User: The target is a bacterial type II toxin-antitoxin system RelE/ParE family toxin: MKVSYSKAFIKAIEKLSIDQKDTVSKIINQVKKAAVLSDIHNCRKLTAYKNVYRIRIGNYMAIFLFIILKDTVYFQYFLPRGEAYNKEYLKNIK

The starting antibody Fv is: VH: EVQLVESGGGLVQPGRSLRLSCTASGFTVSKYAMDWVRQAPGKGLEWVAEILIYLGEDHTEYAESVKGRFTISRDDSKSIVYLQMNSLRTEDTALYYCTRDALASGSRSHAAGMVVWGKGTTVTVSS VL: DIQMTQSPSSVSASVGDRVTITCRASQSIYNHLNWYQQKPGKAPKLLIYKASSLHSGVPSRFSGSGSGTDFTLTISSLQPEDFASYFCQQRYDYPLTFGGGTKVEME

Predicted structure:
Amino acid sequence: MKVSYSKAFIKAIEKLSIDQKDTVSKIINQVKKAAVLSDIHNCRKLTAYKNVYRIRIGNYMAIFLFIILKDTVYFQYFLPRGEAYNKEYLKNIK
Amino acid sequence: EVQLVESGGGLVQPGRSLRLSCTASGFTVSKYAMDWVRQAPGKGLEWVAEILIYLGEDHTEYAESVKGRFTISRDDSKSIVYLQMNSLRTEDTALYYCTRDALASGSRSHAAGMVVWGKGTTVTVSS
Amino acid sequence: DIQMTQSPSSVSASVGDRVTITCRASQSIYNHLNWYQQKPGKAPKLLIYKASSLHSGVPSRFSGSGSGTDFTLTISSLQPEDFASYFCQQRYDYPLTFGGGTKVEME
């Protein structure tokens, strides 16, 4: 699948330690090689939102929008696990 | 001293190509996001493209109006950022600025935004 | 793309006036908004980042406020050097769109 990123997502990842960045890089590469969303480990749909998913990465969550027509995983946010379900972050994902 | 100097602008016909250069001094270009921003005569600012190192690789982003026609690139050994502009249109006529955007990582003051700008180079696309 | 609607497009003011400029985003950008000043023939200059943080060396008469979709730049007492154009820029998502600009000119 194709992958794209918001500016906010890029900035959040770049603040991580080298080891954490390596972990995120490996997960992103697995997403790129995945044929379907069910191939992605630790990935769940956020059922209150249309085509919004999360991947658990340690104490963080990567929030993405799946763009069906482009077969694209569009990463929106990278947040501490306790903040990932805040409605203010999720209601404006398009 | 931190400085950006653009060059390569000029008068060209629609459909032709130009390559802009941004020569950086006083800092390491690969540690920052580097952007092109343009301003048509008497108009506002338009973000064009960005290049940064992200997760160990070059990452590029483009405005929709230039996607597929423009390519941003970087030569770290020469401290130059390029904008290859193909299939130029009259609406690409503008003053093109090179700007150093926020650091790719860290919480230093340089992460604030587009702090360092060049003086720009003028591109005129006219038949 | 996230559209940034900036208003007014121009304002005539006198030295000492309070000037307020607004930007509205087409979707929430949280606090990912910068303000820039541009004088004729010059490159833009960063004033405010993350909606309300003053960039180093910027006079305290400049302030920014807002979050989500509605943002304001305020000049509390206009000085002669403040006659310029002002632009907001959202930095939440690509493309990193600017507002249309506000020209502040002498009455």

Where do they meet?

Reply: The site centers on the target helix carrying K7, I10, K11 and E14, flanked by strand residues Y5 and Y77 and a helical patch at E88, Y89 and N92. Numbering is sequential along each chain. All structures and binding effects here are computed, and none has been checked by experiment.

User: What does light-chain Y94S do?

Reply: Y94, in CDR-L3, rests against target S6, K7 and I10. The variant is predicted to bind more weakly, so the start remains the baseline. No reliable pose emerges, but serine is probably too small to cover that surface.

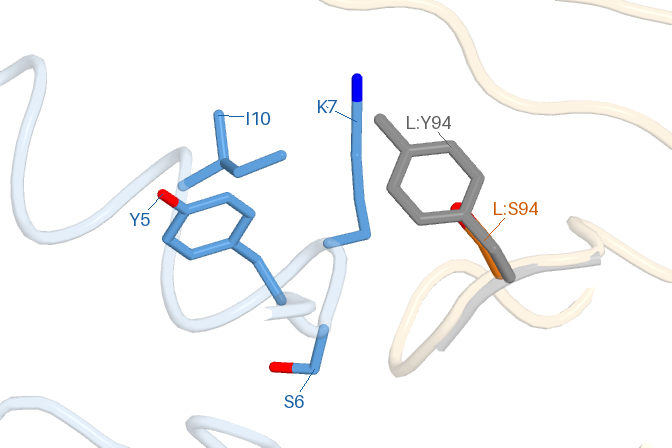
Light-chain Y94S is overlaid on the earlier pose, with the old side chain gray, the new one orange and target Y5, S6, K7 and I10 blue. Dashes in these pictures mark polar contacts in a single prediction; the text counts only contacts that most of the models share.

User: And light-chain Y30F?

Reply: Y30, in CDR-L1, touches target Y77, E88 and Y89, hydrogen-bonding to Y77 and the backbone of the other two. Predicted affinity increases, making this the baseline. F30 loses those bonds but stays against E88 and Y89. Hydrogen bonds form from light-chain Q27 and Y92 to target N92, and from light-chain H32 to target K11, while heavy-chain Y54 leaves target E14 and light-chain Y92 loses its backbone bond to target K7. The gain may come from this resettling more than from the ring itself.

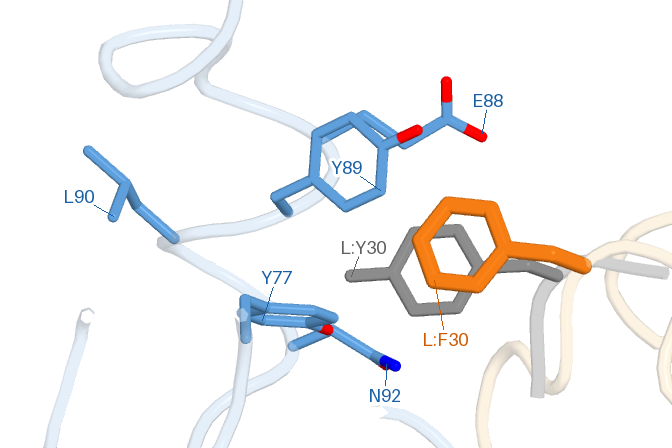
Light-chain Y30F is shown beside target Y77, E88, Y89 and N92.

User: What about heavy-chain L55I with light-chain L96Y?

Reply: L55, in CDR-H2, contacts target S25, and L96, in CDR-L3, contacts target K7. The pair underperforms badly in silico and is dropped. It has no dependable pose. Tyrosine might crowd K7, but neither replacement can be blamed individually.

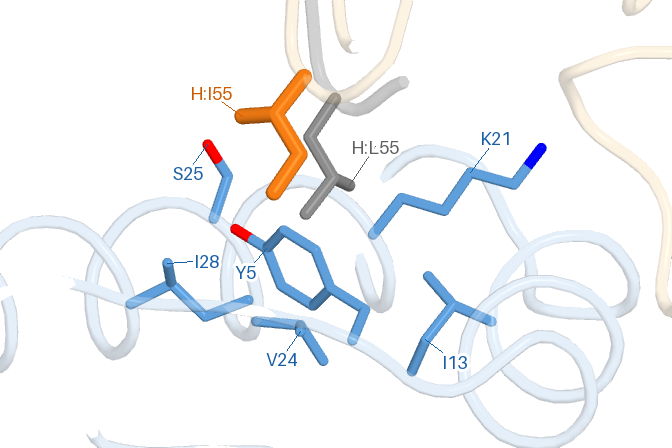
Heavy-chain L55I is overlaid on the earlier pose near target I13, K21 and S25.

User: And heavy-chain L103V with light-chain Y92N?

Reply: L103, in CDR-H3, lies against target K7 and K11. Y92, in CDR-L3, touches target A8 and Y77 and hydrogen-bonds to both and to N92. Predicted affinity decreases sharply, and the baseline stands. The complex cannot be placed with confidence; shrinking both side chains may remove too much packing.

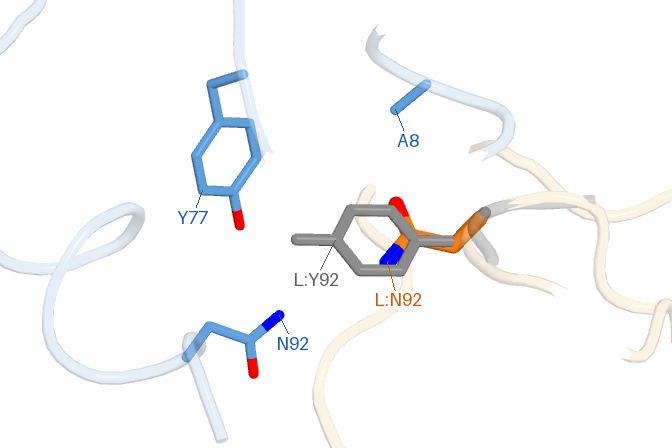
Light-chain Y92N is overlaid on the earlier pose near target A8, Y77 and N92.

User: How about heavy-chain A112D with light-chain Y92V?

Reply: A112, in CDR-H3, has no consistent target contact, while Y92 has those just described. The modelled interface improves greatly, and both replacements enter the baseline. D112 forms a salt bridge with target K11, and V92 makes backbone hydrogen bonds with target K7 and A8. Light-chain S28 gains a hydrogen bond to target E88 as light-chain Q27 loses its bond to target N92. Pairing the lysine's charge plausibly helps, though this variant cannot divide the credit.

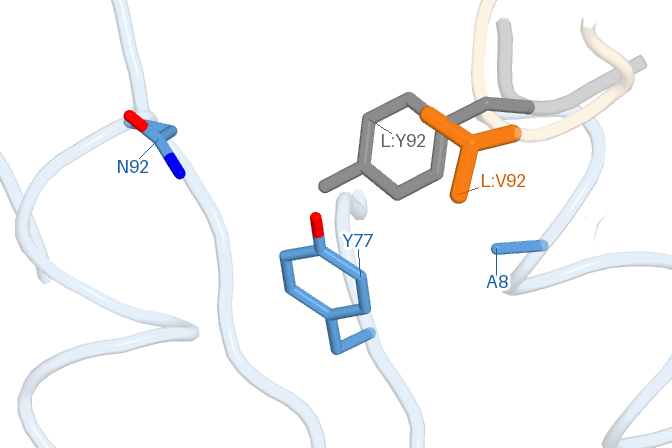
Light-chain Y92V is shown with target A8, Y77 and N92.

User: What does light-chain F30N do?

Reply: F30 now sits against target Y77, E88 and Y89. The variant is predicted to bind more weakly, so F30 stays. Asparagine hydrogen-bonds to Y77 and touches Y89 but loses E88. Despite added packing by light-chain V92 and D93, a small polar group seems a poor substitute for the ring.

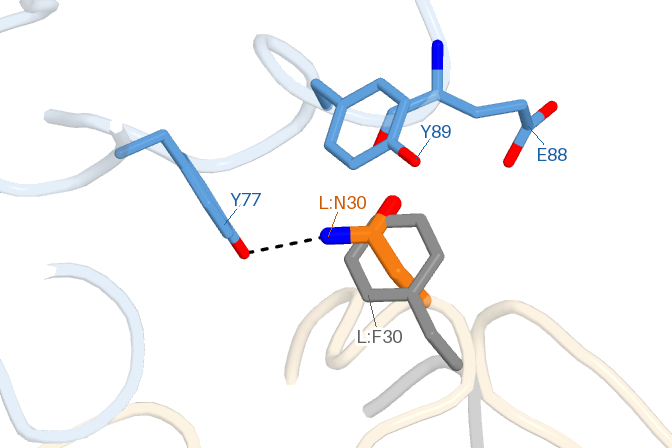
Light-chain F30N is shown against target Y77, E88 and Y89.

User: And heavy-chain D112M?

Reply: D112 holds target K11 through packing and a salt bridge. The modelled interface deteriorates severely, and aspartate is retained. There is no trustworthy pose, but methionine cannot balance the lysine, which suggests that the charge matters.

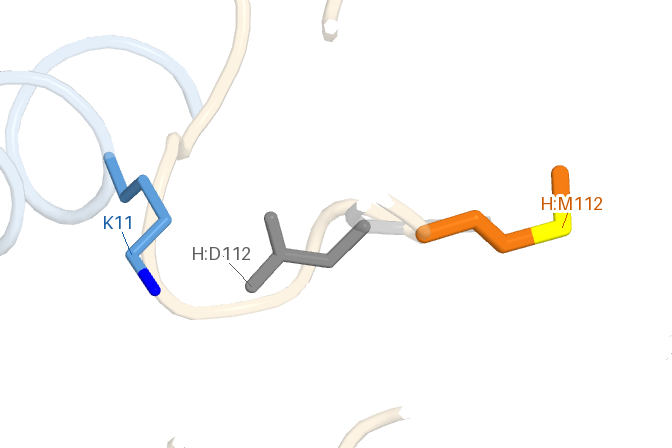
Heavy-chain D112M is overlaid on the earlier pose beside target K11.

User: What about heavy-chain Y54D?

Reply: Y54, in CDR-H2, covers target Y5, F9, I10, I13 and E14. Predicted affinity decreases steeply, so Y54 stays. The new geometry is uncertain, but a carboxylate is probably costly to bury on this largely hydrophobic patch, especially beside E14.

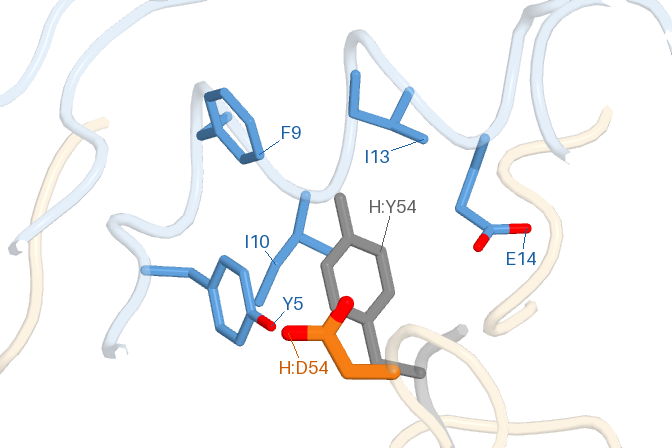
Heavy-chain Y54D is overlaid on the earlier pose among target Y5, F9, I10, I13 and E14.

User: And heavy-chain E50Y?

Reply: E50, in CDR-H2, forms a salt bridge with target K7. The variant is predicted to bind far more weakly and is set aside. No convincing pose is available; lost charge pairing, added bulk or both could be responsible.

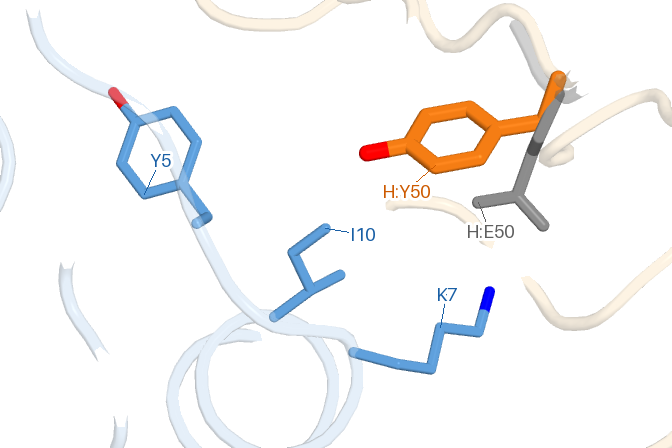
Heavy-chain E50Y is overlaid on the earlier pose near target Y5, K7 and I10.

User: What happens with light-chain R91D?

Reply: R91, in CDR-L3, puts a positive charge near target K7 and K11, while its backbone hydrogen-bonds to K11. The variant is predicted to bind more tightly and becomes the baseline. D91 keeps that bond and adds a salt bridge to K11, which also gains contact with heavy-chain L103. Turning repulsion into attraction is the likely reason.

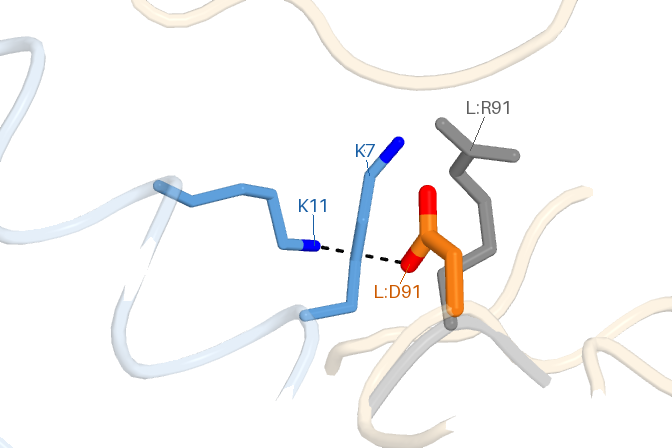
Light-chain R91D is shown with target K7 and K11.

User: And heavy-chain Y54V with light-chain F30Y?

Reply: Y54 contacts target Y5, I10, I13 and E14, and F30 contacts target Y77, E88 and Y89. Predicted affinity is about unchanged, and neither replacement is kept. V54 reaches only Y5 and I10, and Y30 only Y89. Neighbors may compensate, as heavy-chain L55 picks up I13 and light-chain V92 picks up Y77. Phenylalanine's earlier advantage may therefore depend on context.

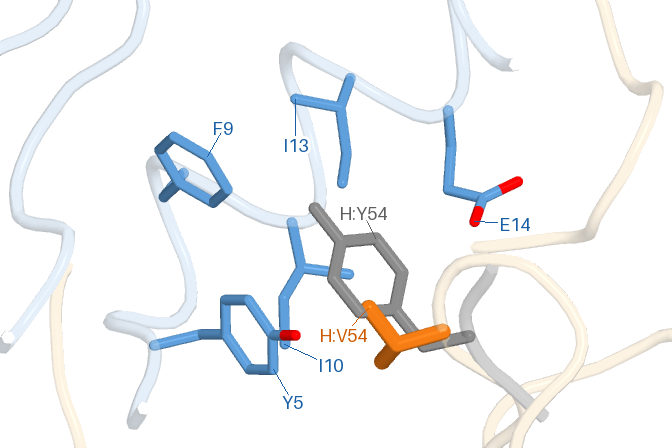
Heavy-chain Y54V is shown among target Y5, I10, I13 and E14.

User: What about heavy-chain L55M?

Reply: L55 touches target S25. The variant performs much like the baseline in silico, so leucine stays. Methionine extends to target V24 and I28 as well, but that extra packing apparently adds little.

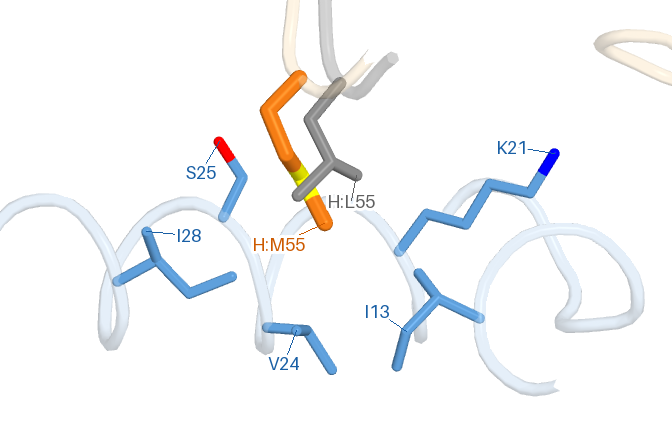
Heavy-chain L55M is shown near target V24, S25 and I28.

User: And heavy-chain G106Y?

Reply: G106, in CDR-H3, only grazes target E14 and K21. The modelled interface is about as good as before, and glycine remains. Tyrosine leans on target I18, perhaps too peripheral a contact to matter.

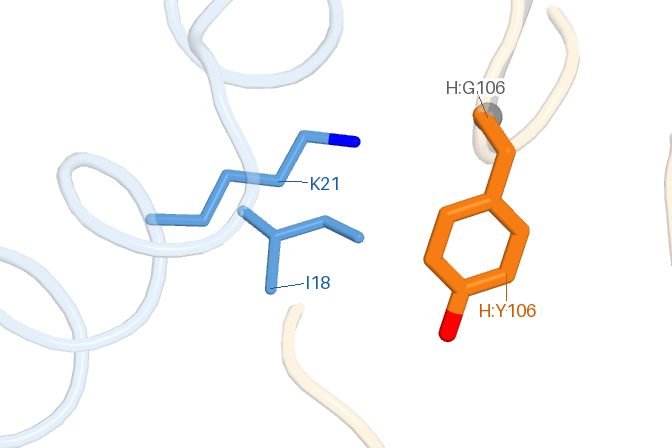
Heavy-chain G106Y is shown beside target I18 and K21.

User: What does light-chain S28R do?

Reply: S28, in CDR-L1, touches and hydrogen-bonds to target E88, and its backbone bonds to target N92. Predicted affinity holds roughly steady, leaving the baseline as it is. Arginine trades the E88 hydrogen bond for a salt bridge, possibly an even exchange once its flexible side chain is pinned down.

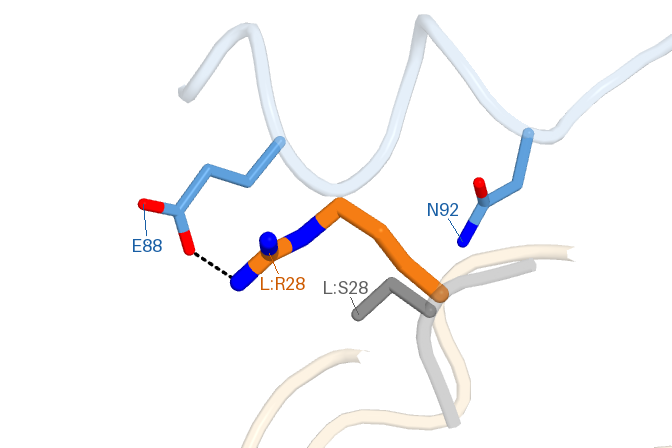
Light-chain S28R is shown with target E88 and N92.

User: And light-chain D93Y?

Reply: D93, in CDR-L3, contacts target S6 and hydrogen-bonds to target Y74. The variant is predicted to bind about equally well and is not adopted. Tyrosine keeps S6, lies against target Y77 and bonds to Y77 and N92 instead of Y74, so gains and losses probably cancel.

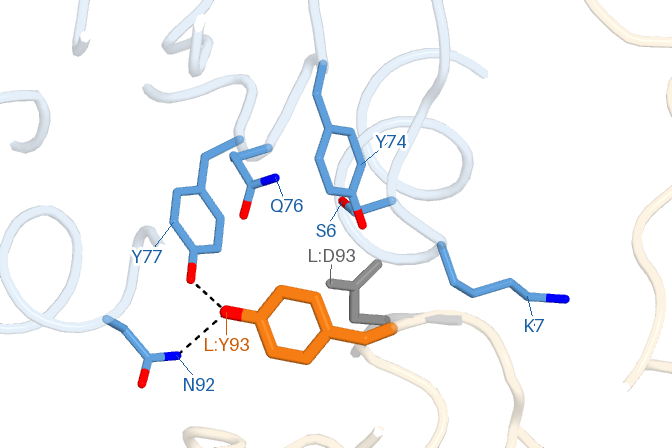
Light-chain D93Y is shown among target S6, Y74, Y77 and N92.

User: What about heavy-chain Y54V alone?

Reply: Y54 still spans target Y5, I10, I13 and E14. Predicted affinity is again similar, and tyrosine stays. Valine keeps Y5 and I10 while heavy-chain L55 takes up I13. Set beside Y54D, this suggests that hydrophobic character matters more here than size.

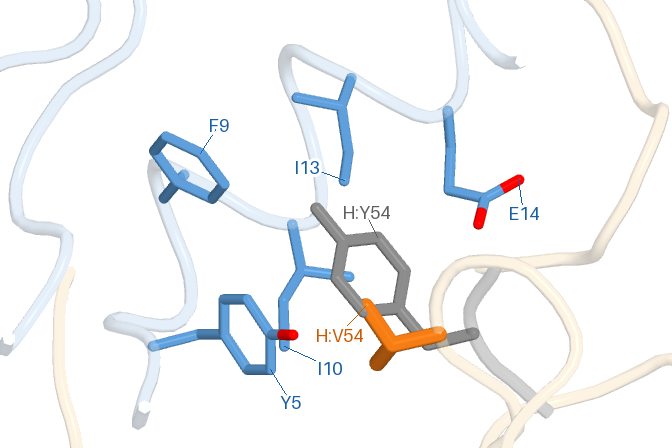
Heavy-chain Y54V is shown against target Y5, F9, I10, I13 and E14.

User: And light-chain V92F?

Reply: V92 bonds backbone to backbone with target K7 and A8. The variant roughly matches the baseline in silico, so valine remains. Phenylalanine preserves those bonds and adds packing against target A8 and Y77, implying that the backbone does much of the work here.

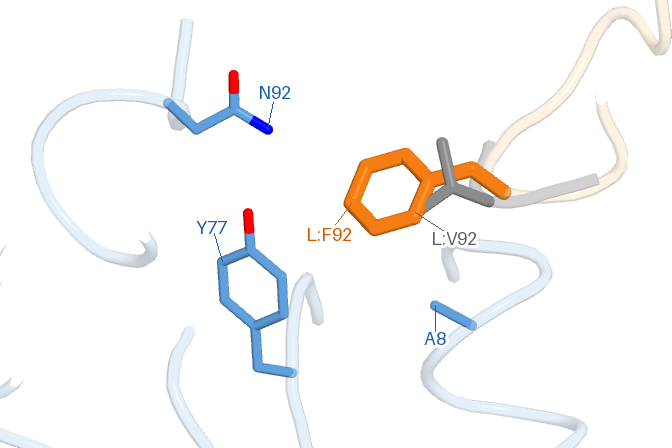
Light-chain V92F is shown beside target A8, Y77 and N92.

User: Which design comes out best overall?

Reply: The one carrying heavy-chain A112D and light-chain Y30F, R91D and Y92V, which is predicted to bind far more tightly than the start: VH: EVQLVESGGGLVQPGRSLRLSCTASGFTVSKYAMDWVRQAPGKGLEWVAEILIYLGEDHTEYAESVKGRFTISRDDSKSIVYLQMNSLRTEDTALYYCTRDALASGSRSHADGMVVWGKGTTVTVSS VL: DIQMTQSPSSVSASVGDRVTITCRASQSIFNHLNWYQQKPGKAPKLLIYKASSLHSGVPSRFSGSGSGTDFTLTISSLQPEDFASYFCQQDVDYPLTFGGGTKVEME

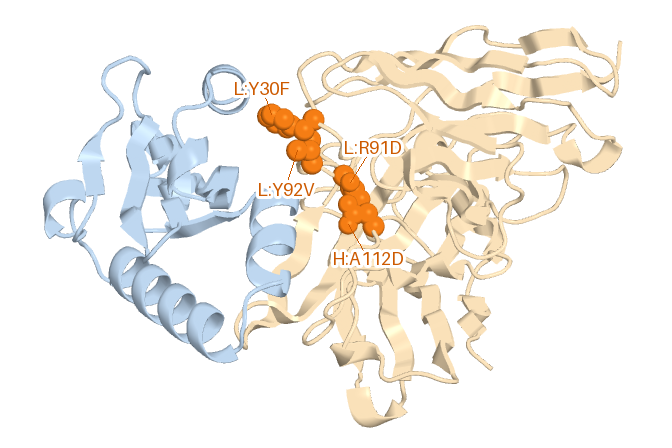
The whole final complex is shown with the target pale blue, the binder pale orange and the side chains that differ from the start as orange spheres.

User: What does this target want from a binder?

Reply: The predictions favor acidic side chains around its lysines: heavy-chain E50 and D101 at target K7, and heavy-chain D112 and light-chain D91 at target K11. They also favor a hydrophobic residue at heavy-chain 54 over target Y5 and I10, aromatic rings at light-chain 30 and 94, and valine or phenylalanine at light-chain 92, with its backbone paired to target K7 and A8.

They disfavor positive charge at light-chain 91, loss of the acids at heavy-chain 50 or 112, aspartate on the hydrophobic patch, and small polar residues in place of those rings. The larger side chains tried at heavy-chain 106 and light-chain 28 and 93 make new contacts without a clear predicted benefit.